Client: A lone aspartate stands out among the mostly hydrophobic and aromatic residues of this site. The target is a single domain-containing protein from the obscura group, and the binder is an antibody Fv.

Target sequence: MGFTPETEVSLNNYAHTAYPGRCVLDMEPSLVTLELGQGINLPNIPCVVLYCIGDGYGALHKCDHSKPPQSCRYGDFQKLDAAFPDCCQRKIICD

Starting design: VH: EVQLVESGGGLVQPGGSLRLSCAASGFNIYFLGISWVRQAPGKGLEWVASISIALRSTDYADSVKGRFTISADTSKNTAYLQMNSLRAEDTAVYYCARLLVLFNLFDLWGQGTLVTVSS VL: DIQMTQSPSSLSASVGDRVTITCRASQDIGILVAWYQQKPGKAPKLLIYSANRLRSGVPSRFSGSGSGTDFTLTISSLQPEDFATYYCQQTLSTPLTFGQGTKVEIK

Modelled complex:
Amino acid sequence: MGFTPETEVSLNNYAHTAYPGRCVLDMEPSLVTLELGQGINLPNIPCVVLYCIGDGYGALHKCDHSKPPQSCRYGDFQKLDAAFPDCCQRKIICD
Amino acid sequence: EVQLVESGGGLVQPGGSLRLSCAASGFNIYFLGISWVRQAPGKGLEWVASISIALRSTDYADSVKGRFTISADTSKNTAYLQMNSLRAEDTAVYYCARLLVLFNLFDLWGQGTLVTVSS
Amino acid sequence: DIQMTQSPSSLSASVGDRVTITCRASQDIGILVAWYQQKPGKAPKLLIYSANRLRSGVPSRFSGSGSGTDFTLTISSLQPEDFATYYCQQTLSTPLTFGQGTKVEIK
């Protein structure tokens, strides 16, 4: 039985002086730059998406795993290959 | 290919209703806002309504509050504008536009759909 | 609500001219202004945001300046493809509002 948690978005600064107006991510072995309106799935962090929204600021979208249903906790991710927000779906373990 | 395509415009009598659609491709409407901006013939741009699914927000211009409803269906990657109680002054080309929420920038626009409200 | 007033409503210019369009906000909006270009029968296109930040792909002859209430869009050497209507927009708060537009016409 799966449950899709709420999502959250935060405003983060990804500016870099060498790339004015762009969002810059240090993704070994190289930097990745995003122009206004471009987005990327973050590597190594499932179901987290970043969009560049202006002046090097990015909107970071992720699943809010802090509020499972009452008397339950979250188990494994159920749909990691699905598009956001469906990739947030978790197994529910209720006692 | 990132694009927005509007549909649903047409001729309607005052007091009537229309539903506009804004189909997005090349990006997921969950992440970025969708807005409707209209332009009456020979006139300037007027913001009408916005929806941000990620921020769980909708907002409307005072001129359309209570008559228009913006909504979205993420499974179809499409936003909608339900327009009720239409008036002659609602006659315009209606653009859907991608809104970079928090910065309030319209960075991507559709081609527009014409709504004519006339007896 | 924040009102945006553009000046002039229209202007005539020749290829190669320097063109200046101004926009005045009814209250202090910092640098929170964007500029759009619209050609007849087409949707608007974002040129500049945050008063002076040029969008990628916009030619460098376009520039923006200003803060507070007074803002300027400048085209340093007008080209044939620049004949269009230009709109400013305040990006501070809803209702999002545009100037009435400035039509740039061939002389």

Consultant: The structures and binding effects here are all computed predictions, with no experimental measurement behind them. Numbering runs sequentially along each chain, not by an antibody scheme. Binder residues carry a VH or VL label, and unlabelled residues belong to the target.

Client: VH Val101, in CDR-H3, only grazes Ile53. If the binder carried VH Val101Leu, would its binding get stronger?

Consultant: Yes, it is predicted to get stronger, and this variant becomes the running best. The leucine lightly touches Val9, Ala59 and His61 as well as Ile53. Hydrogen bonds appear from the VH Phe31 backbone to His61 and from VH Arg56 to Thr7, while neighbouring CDR-H3 residues lose some packing. The longer side chain probably reaches further across this largely nonpolar patch.

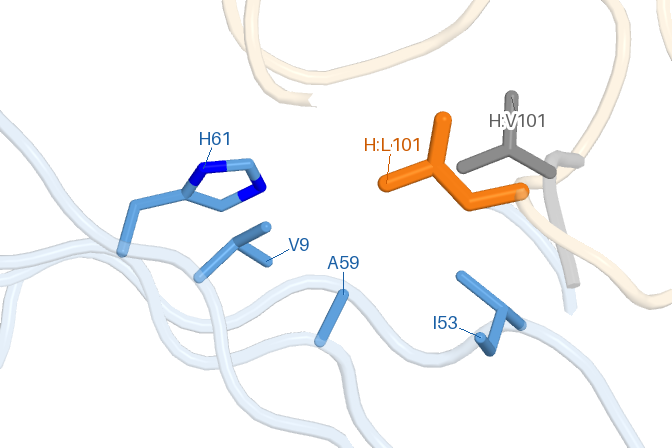
VH Val101Leu beside Val9, Ile53, Ala59 and His61, with the old side chain gray, the new one orange and target residues blue. The close-ups each come from a single predicted structure, whose polar contacts are dashed; a bond that most other predictions lack is treated as absent in the text.

Client: VH Phe103, in the same loop, rests against Ile53, Gly54 and Tyr57. Is VH Phe103Tyr deleterious to binding?

Consultant: Yes, severely so in the prediction. The variant has no reliable bound arrangement, so its contacts cannot be described. Tyrosine adds only a hydroxyl, which may lack room or a hydrogen-bond partner here.

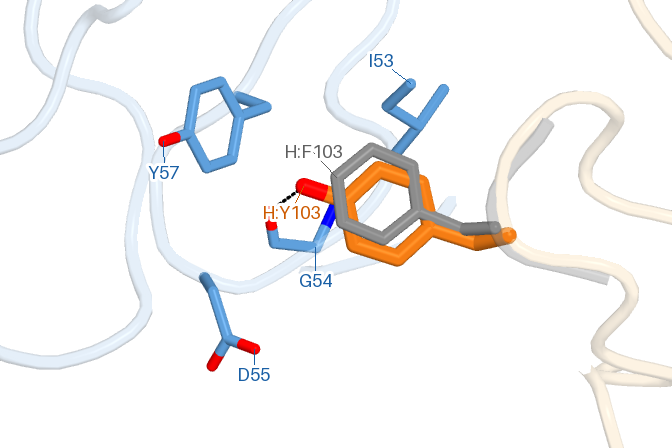
VH Phe103Tyr with target Ile53, Gly54, Asp55 and Tyr57.

Client: VH Asp107, at the base of CDR-H3, just brushes Leu36 and Gly37. Would VH Asp107Thr count as affinity-maturing?

Consultant: No, it sharply erodes predicted affinity, and the binder's placement becomes uncertain. Such faint contacts do not explain so large a loss. The aspartate may help hold the loop in shape.

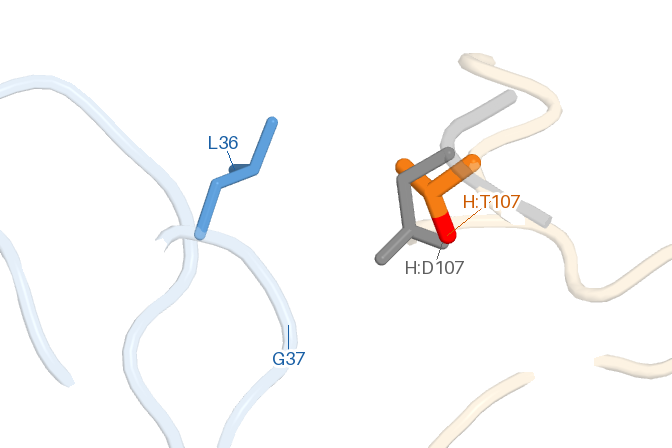
VH Asp107Thr with target Leu36 and Gly37.

Client: VH Tyr30, in CDR-H1, hydrogen-bonds to Thr7 and lies against Thr7, Phe84 and Pro85. Could VH Tyr30Phe weaken the interaction?

Consultant: Unlikely; it is expected to stay similar, and the running best stands. Phenylalanine keeps the packing, while the hydrogen bond to Thr7 goes, as does the one VH Arg56 gained earlier. The ring seems to matter more than its hydroxyl.

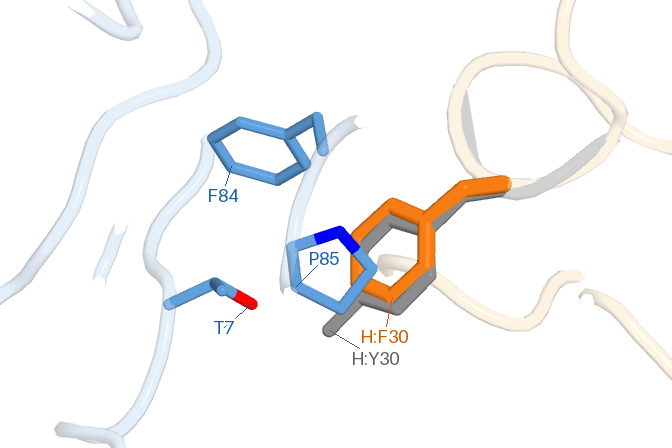
VH Tyr30Phe with target Thr7, Phe84 and Pro85.

Client: VL Asn52, in CDR-L2, has no lasting contact with the target. With VL Asn52Ser, does the binder become less sticky?

Consultant: No, it is modelled as about equally sticky, and the replacement is not kept. Serine does not engage the target either, which probably explains the tolerance. A hydrogen bond from VH Arg56 to Thr7 drops out at no evident cost.

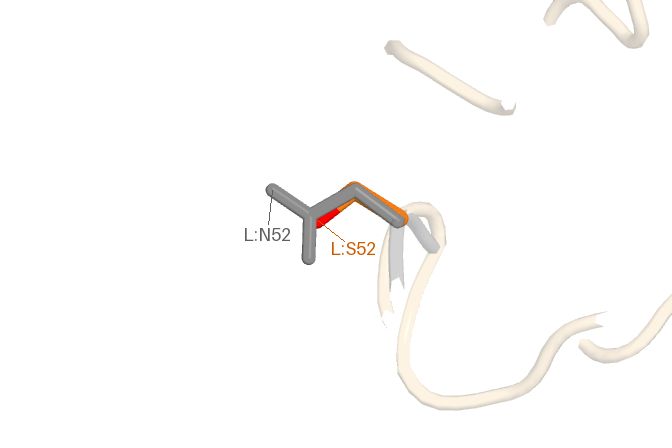
VL Asn52Ser, with no target residue near enough to draw.

Client: VH Phe31, in CDR-H1, nestles among Val49, Tyr51, His61 and Phe84, and its backbone bonds to His61. VH Leu101 skims Val9, Ile53, Ala59 and His61. Would VH Phe31Pro together with VH Leu101Met strengthen binding?

Consultant: No, predicted binding weakens greatly instead, with no dependable model of the complex. Proline removes both the aromatic ring and the backbone amide hydrogen, a plausible cause, but this pair alone cannot separate the two replacements.

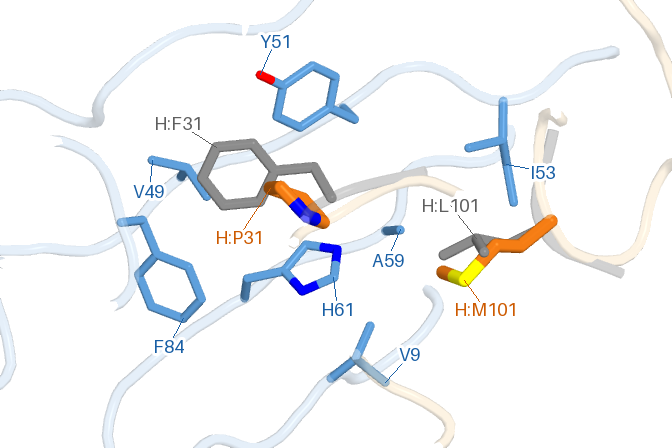
VH Phe31Pro and VH Leu101Met with target Val9, Val49, Tyr51, Ile53, Ala59, His61 and Phe84.

Client: Is VH Phe31His, which changes the ring lying among Val49, Tyr51, His61 and Phe84, deleterious?

Consultant: Yes, it is computed to be highly deleterious, and no trustworthy binding mode emerges. Histidine is aromatic but smaller and more polar, so this cluster appears to need a large hydrophobic ring.

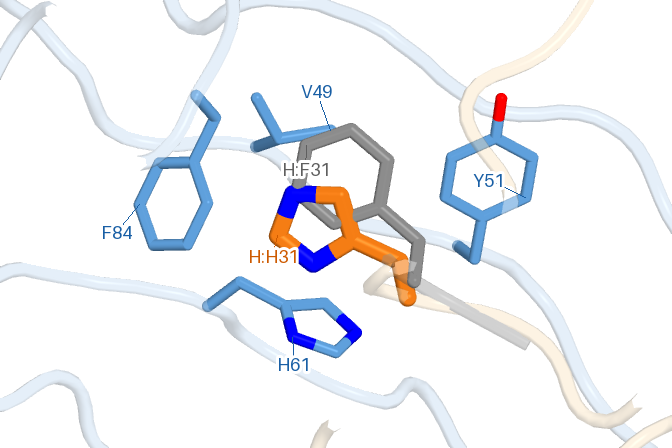
VH Phe31His laid onto the earlier design's pose, with target Val49, Tyr51, His61 and Phe84.

Client: VH Ser57, in CDR-H2, makes no consistent target contact. Would VH Ser57Thr mature affinity?

Consultant: No, predicted affinity stays flat, so the serine remains. Threonine makes no stable contact either, and its extra methyl group presumably has nothing on the target to rest against.

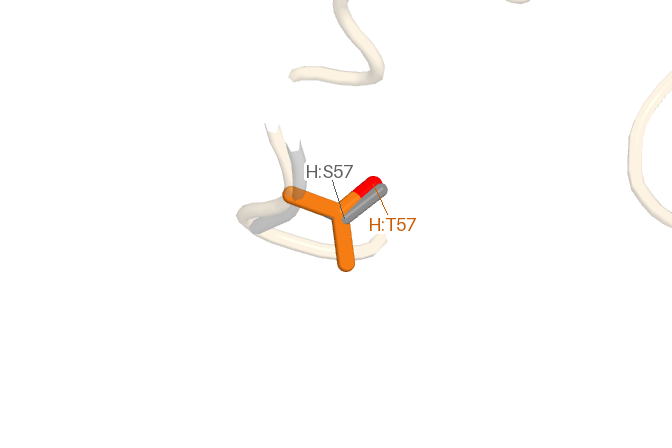
VH Ser57Thr, with no target residue close enough to show.

Client: In CDR-H3, VH Arg98 lies against Gly37 and hydrogen-bonds to its backbone, while VH Leu100 presses on Leu36 and Ile53. Could VH Arg98Leu with VH Leu100Glu weaken the interaction?

Consultant: Yes, a large weakening is predicted, and the binder cannot be placed with confidence. One replacement removes a hydrogen-bond donor, and the other puts a charge against hydrophobic side chains. Either or both could be responsible.

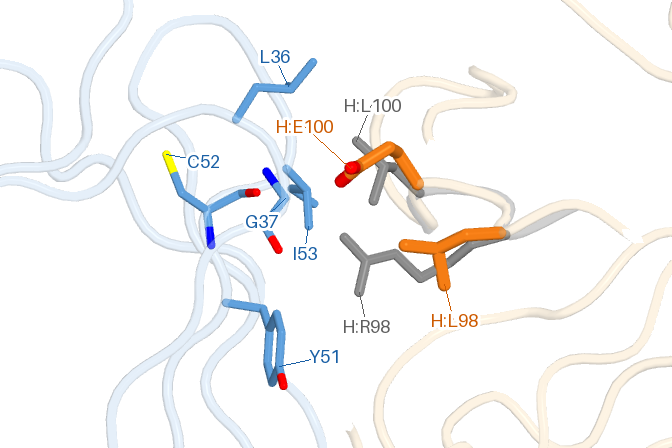
VH Arg98Leu and VH Leu100Glu laid onto the earlier design's pose, with target Leu36, Gly37, Tyr51, Cys52 and Ile53.

Client: With only VH Leu100Gln, at that same contact with Leu36 and Ile53, does the binder become less sticky?

Consultant: Yes, far less sticky by prediction, again without a credible bound structure. Glutamine is uncharged, which suggests that even a neutral polar group is a poor match for these greasy neighbours.

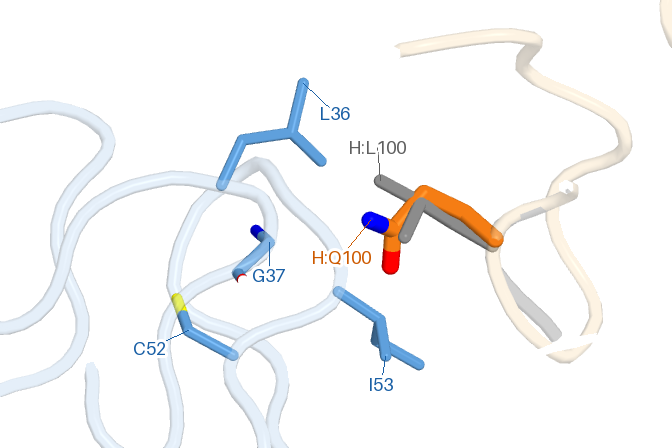
VH Leu100Gln with target Leu36, Gly37, Cys52 and Ile53.

Client: Back at the ring that meets Val49, Tyr51, His61 and Phe84, would binding get stronger with VH Phe31Pro alone?

Consultant: No, it is expected to weaken drastically, and the bound geometry is unresolved. The proline is thus enough to reproduce the loss seen in the earlier pair, probably by emptying the aromatic cluster and constraining the backbone. The effect of VH Leu101Met remains unknown.

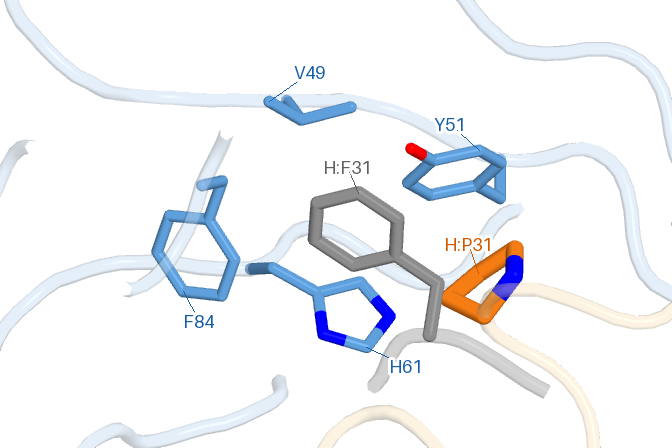
VH Phe31Pro with target Val49, Tyr51, His61 and Phe84.

Client: VH Leu101 lightly touches Val9, Ile53, Ala59 and His61, and VL Arg55, in CDR-L2, grazes Leu36. Is VH Leu101Gly with VL Arg55Tyr deleterious?

Consultant: Yes, the predicted harm is large, and no reliable complex remains to inspect. Glycine could loosen CDR-H3, and tyrosine changes both charge and shape near Leu36, but their shares cannot be told apart here.

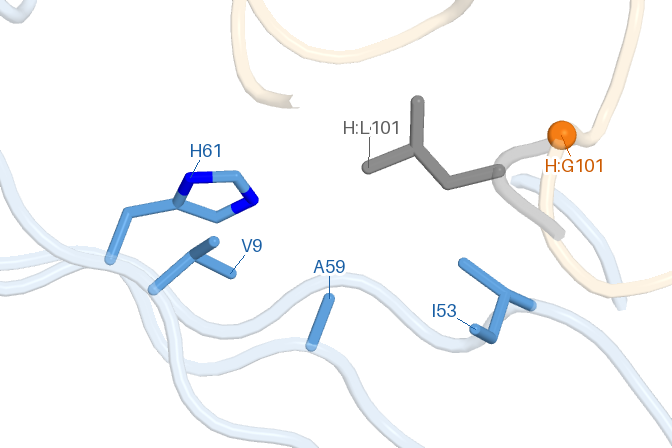
VH Leu101Gly, one replacement of the pair, with target Val9, Ile53, Ala59 and His61.

Client: VH Phe27, in CDR-H1, brushes Tyr51, and the framework residue VL Tyr49 leans on Leu36. Would VH Phe27Gln with VL Tyr49Lys be affinity-maturing?

Consultant: No, computed affinity erodes badly, and the binding mode is uncertain. Both replacements trade a ring for a flexible polar chain. The first may unsettle CDR-H1 and the second may uncover Leu36, though neither is examined alone.

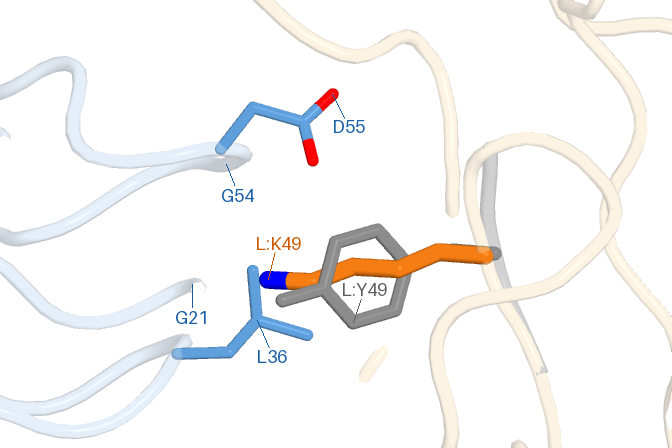
VL Tyr49Lys laid onto the earlier design's pose, with target Gly21, Leu36, Gly54 and Asp55.

Client: VH Tyr30 still bonds to Thr7 and lies against Thr7, Phe84 and Pro85, while VH Leu102, in CDR-H3, only just reaches Leu11. Could VH Tyr30Phe with VH Leu102Pro weaken the interaction?

Consultant: Unlikely; the pair is predicted to strengthen it, and both replacements join VH Val101Leu in the running best. The proline sits against Leu11, and the phenylalanine keeps the ring's packing without the hydrogen bond. VL Arg53 gains contact with Pro20 and VL Ser56 bonds to Glu35, while the hydrogen bonds gained in the first variant disappear. Since VH Tyr30Phe alone is neutral, the proline probably drives the gain, perhaps by stiffening the loop in a suitable shape, although the two may cooperate.

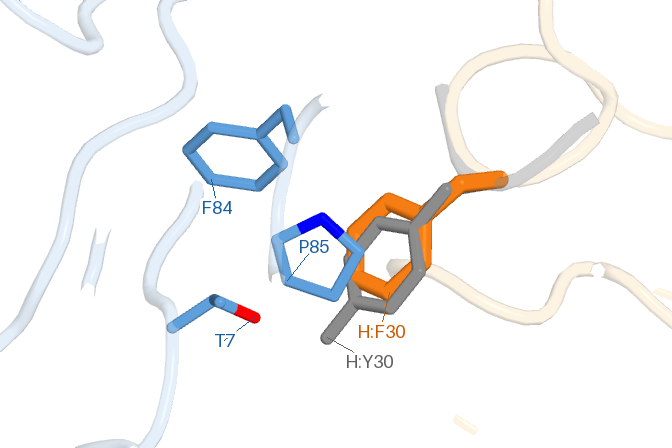
VH Tyr30Phe, one replacement of the pair, with target Thr7, Phe84 and Pro85.

Client: VH Leu100 presses on Leu36 and Ile53, and VL Ser50, in CDR-L2, hydrogen-bonds to Asp55, that lone aspartate. With VH Leu100Met and VL Ser50Gln, does the binder become less sticky?

Consultant: Yes, much less sticky as modelled. Methionine keeps both hydrophobic partners, but glutamine lies against Asp55 without the hydrogen bond. VH Arg98 loses its bond to the Gly37 backbone and VL Arg53 leaves Pro20, though VH Leu55 picks up Val9. The longer side chains may nudge the interface out of register, but neither can be singled out.

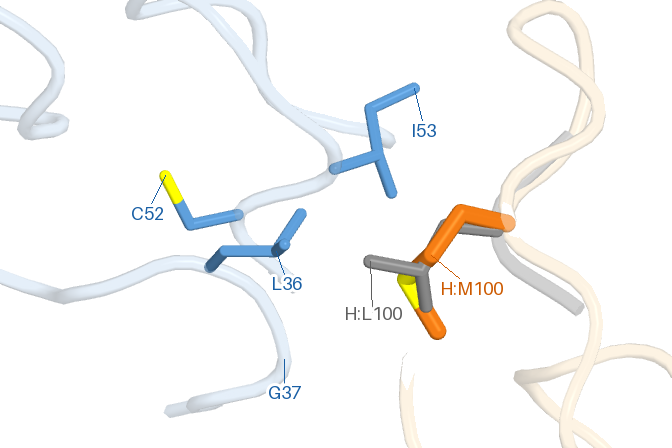
VH Leu100Met, one replacement of the pair, with target Leu36, Gly37, Cys52 and Ile53.

Client: VH Leu32, in CDR-H1, rests on Tyr51. If the binder carried VH Leu32Gly, would binding get stronger?

Consultant: No, it is predicted to weaken instead. Glycine keeps no lasting contact with the target, so the likely cost is the lost hydrophobic cover over Tyr51, perhaps along with a floppier loop.

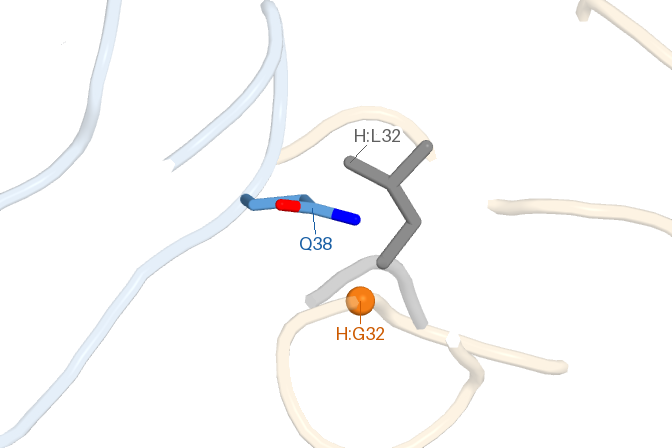
VH Leu32Gly, with the old binder laid onto the new pose and target Gln38 drawn.

Client: In the running best, VH Leu101 now grazes only Ile53. Is VH Leu101Gly deleterious by itself?

Consultant: Yes, it is deleterious in the prediction. Glycine still brushes Ile53, and VH Arg56 even gains a salt bridge to Glu6, so the contacts do not explain the loss. With leucine favored over both valine and glycine, its bulk may support the loop's bound shape.

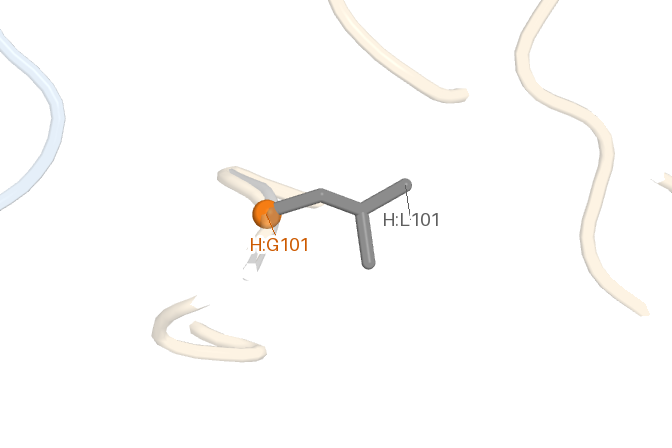
VH Leu101Gly, with no target residue near enough to draw.

Client: Which design comes out best overall?

Consultant: The one carrying VH Tyr30Phe, VH Val101Leu and VH Leu102Pro. It is predicted to bind far better than the start, and its interface is modelled with confidence.

Final design: VH: EVQLVESGGGLVQPGGSLRLSCAASGFNIFFLGISWVRQAPGKGLEWVASISIALRSTDYADSVKGRFTISADTSKNTAYLQMNSLRAEDTAVYYCARLLLPFNLFDLWGQGTLVTVSS VL: DIQMTQSPSSLSASVGDRVTITCRASQDIGILVAWYQQKPGKAPKLLIYSANRLRSGVPSRFSGSGSGTDFTLTISSLQPEDFATYYCQQTLSTPLTFGQGTKVEIK

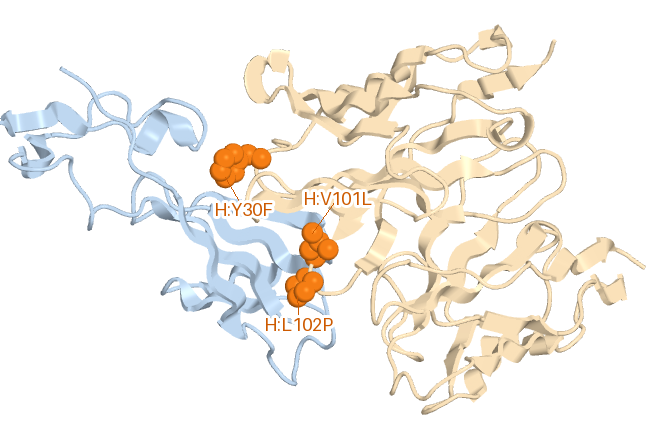
The whole final complex, with the target pale blue, the binder pale orange and the side chains that differ from the start as orange spheres.

Client: What does this target want from a binder?

Consultant: The predictions favor a hydrophobic centre built from two VH loops. In CDR-H1, that means VH Phe31 among Val49, Tyr51, His61 and Phe84, with VH Leu32 covering Tyr51. The ring at VH position 30 meets Phe84 and Pro85 and needs no hydroxyl. In CDR-H3, they favor VH Leu100 against Leu36 and Ile53, the aliphatic bulk of VH Leu101, VH Pro102 against Leu11, and the plain ring of VH Phe103 against Leu11, Ile53 and Tyr57.

Around that centre, the favored design keeps its polar contacts: VH Arg98 to the Gly37 backbone, VL Ser56 to Glu35, and VL Ser50 and VL Arg53 to Asp55. Their individual worth is not isolated, nor is that of VL Tyr49 on Leu36.

The predictions argue against added polarity at VH positions 31, 100 and 103, proline at VH position 31, and glycine at VH positions 32 and 101. They also favor keeping VH Asp107 despite its faint contacts, while conservative replacements at VH Ser57 and VL Asn52, away from the target, offer no expected gain.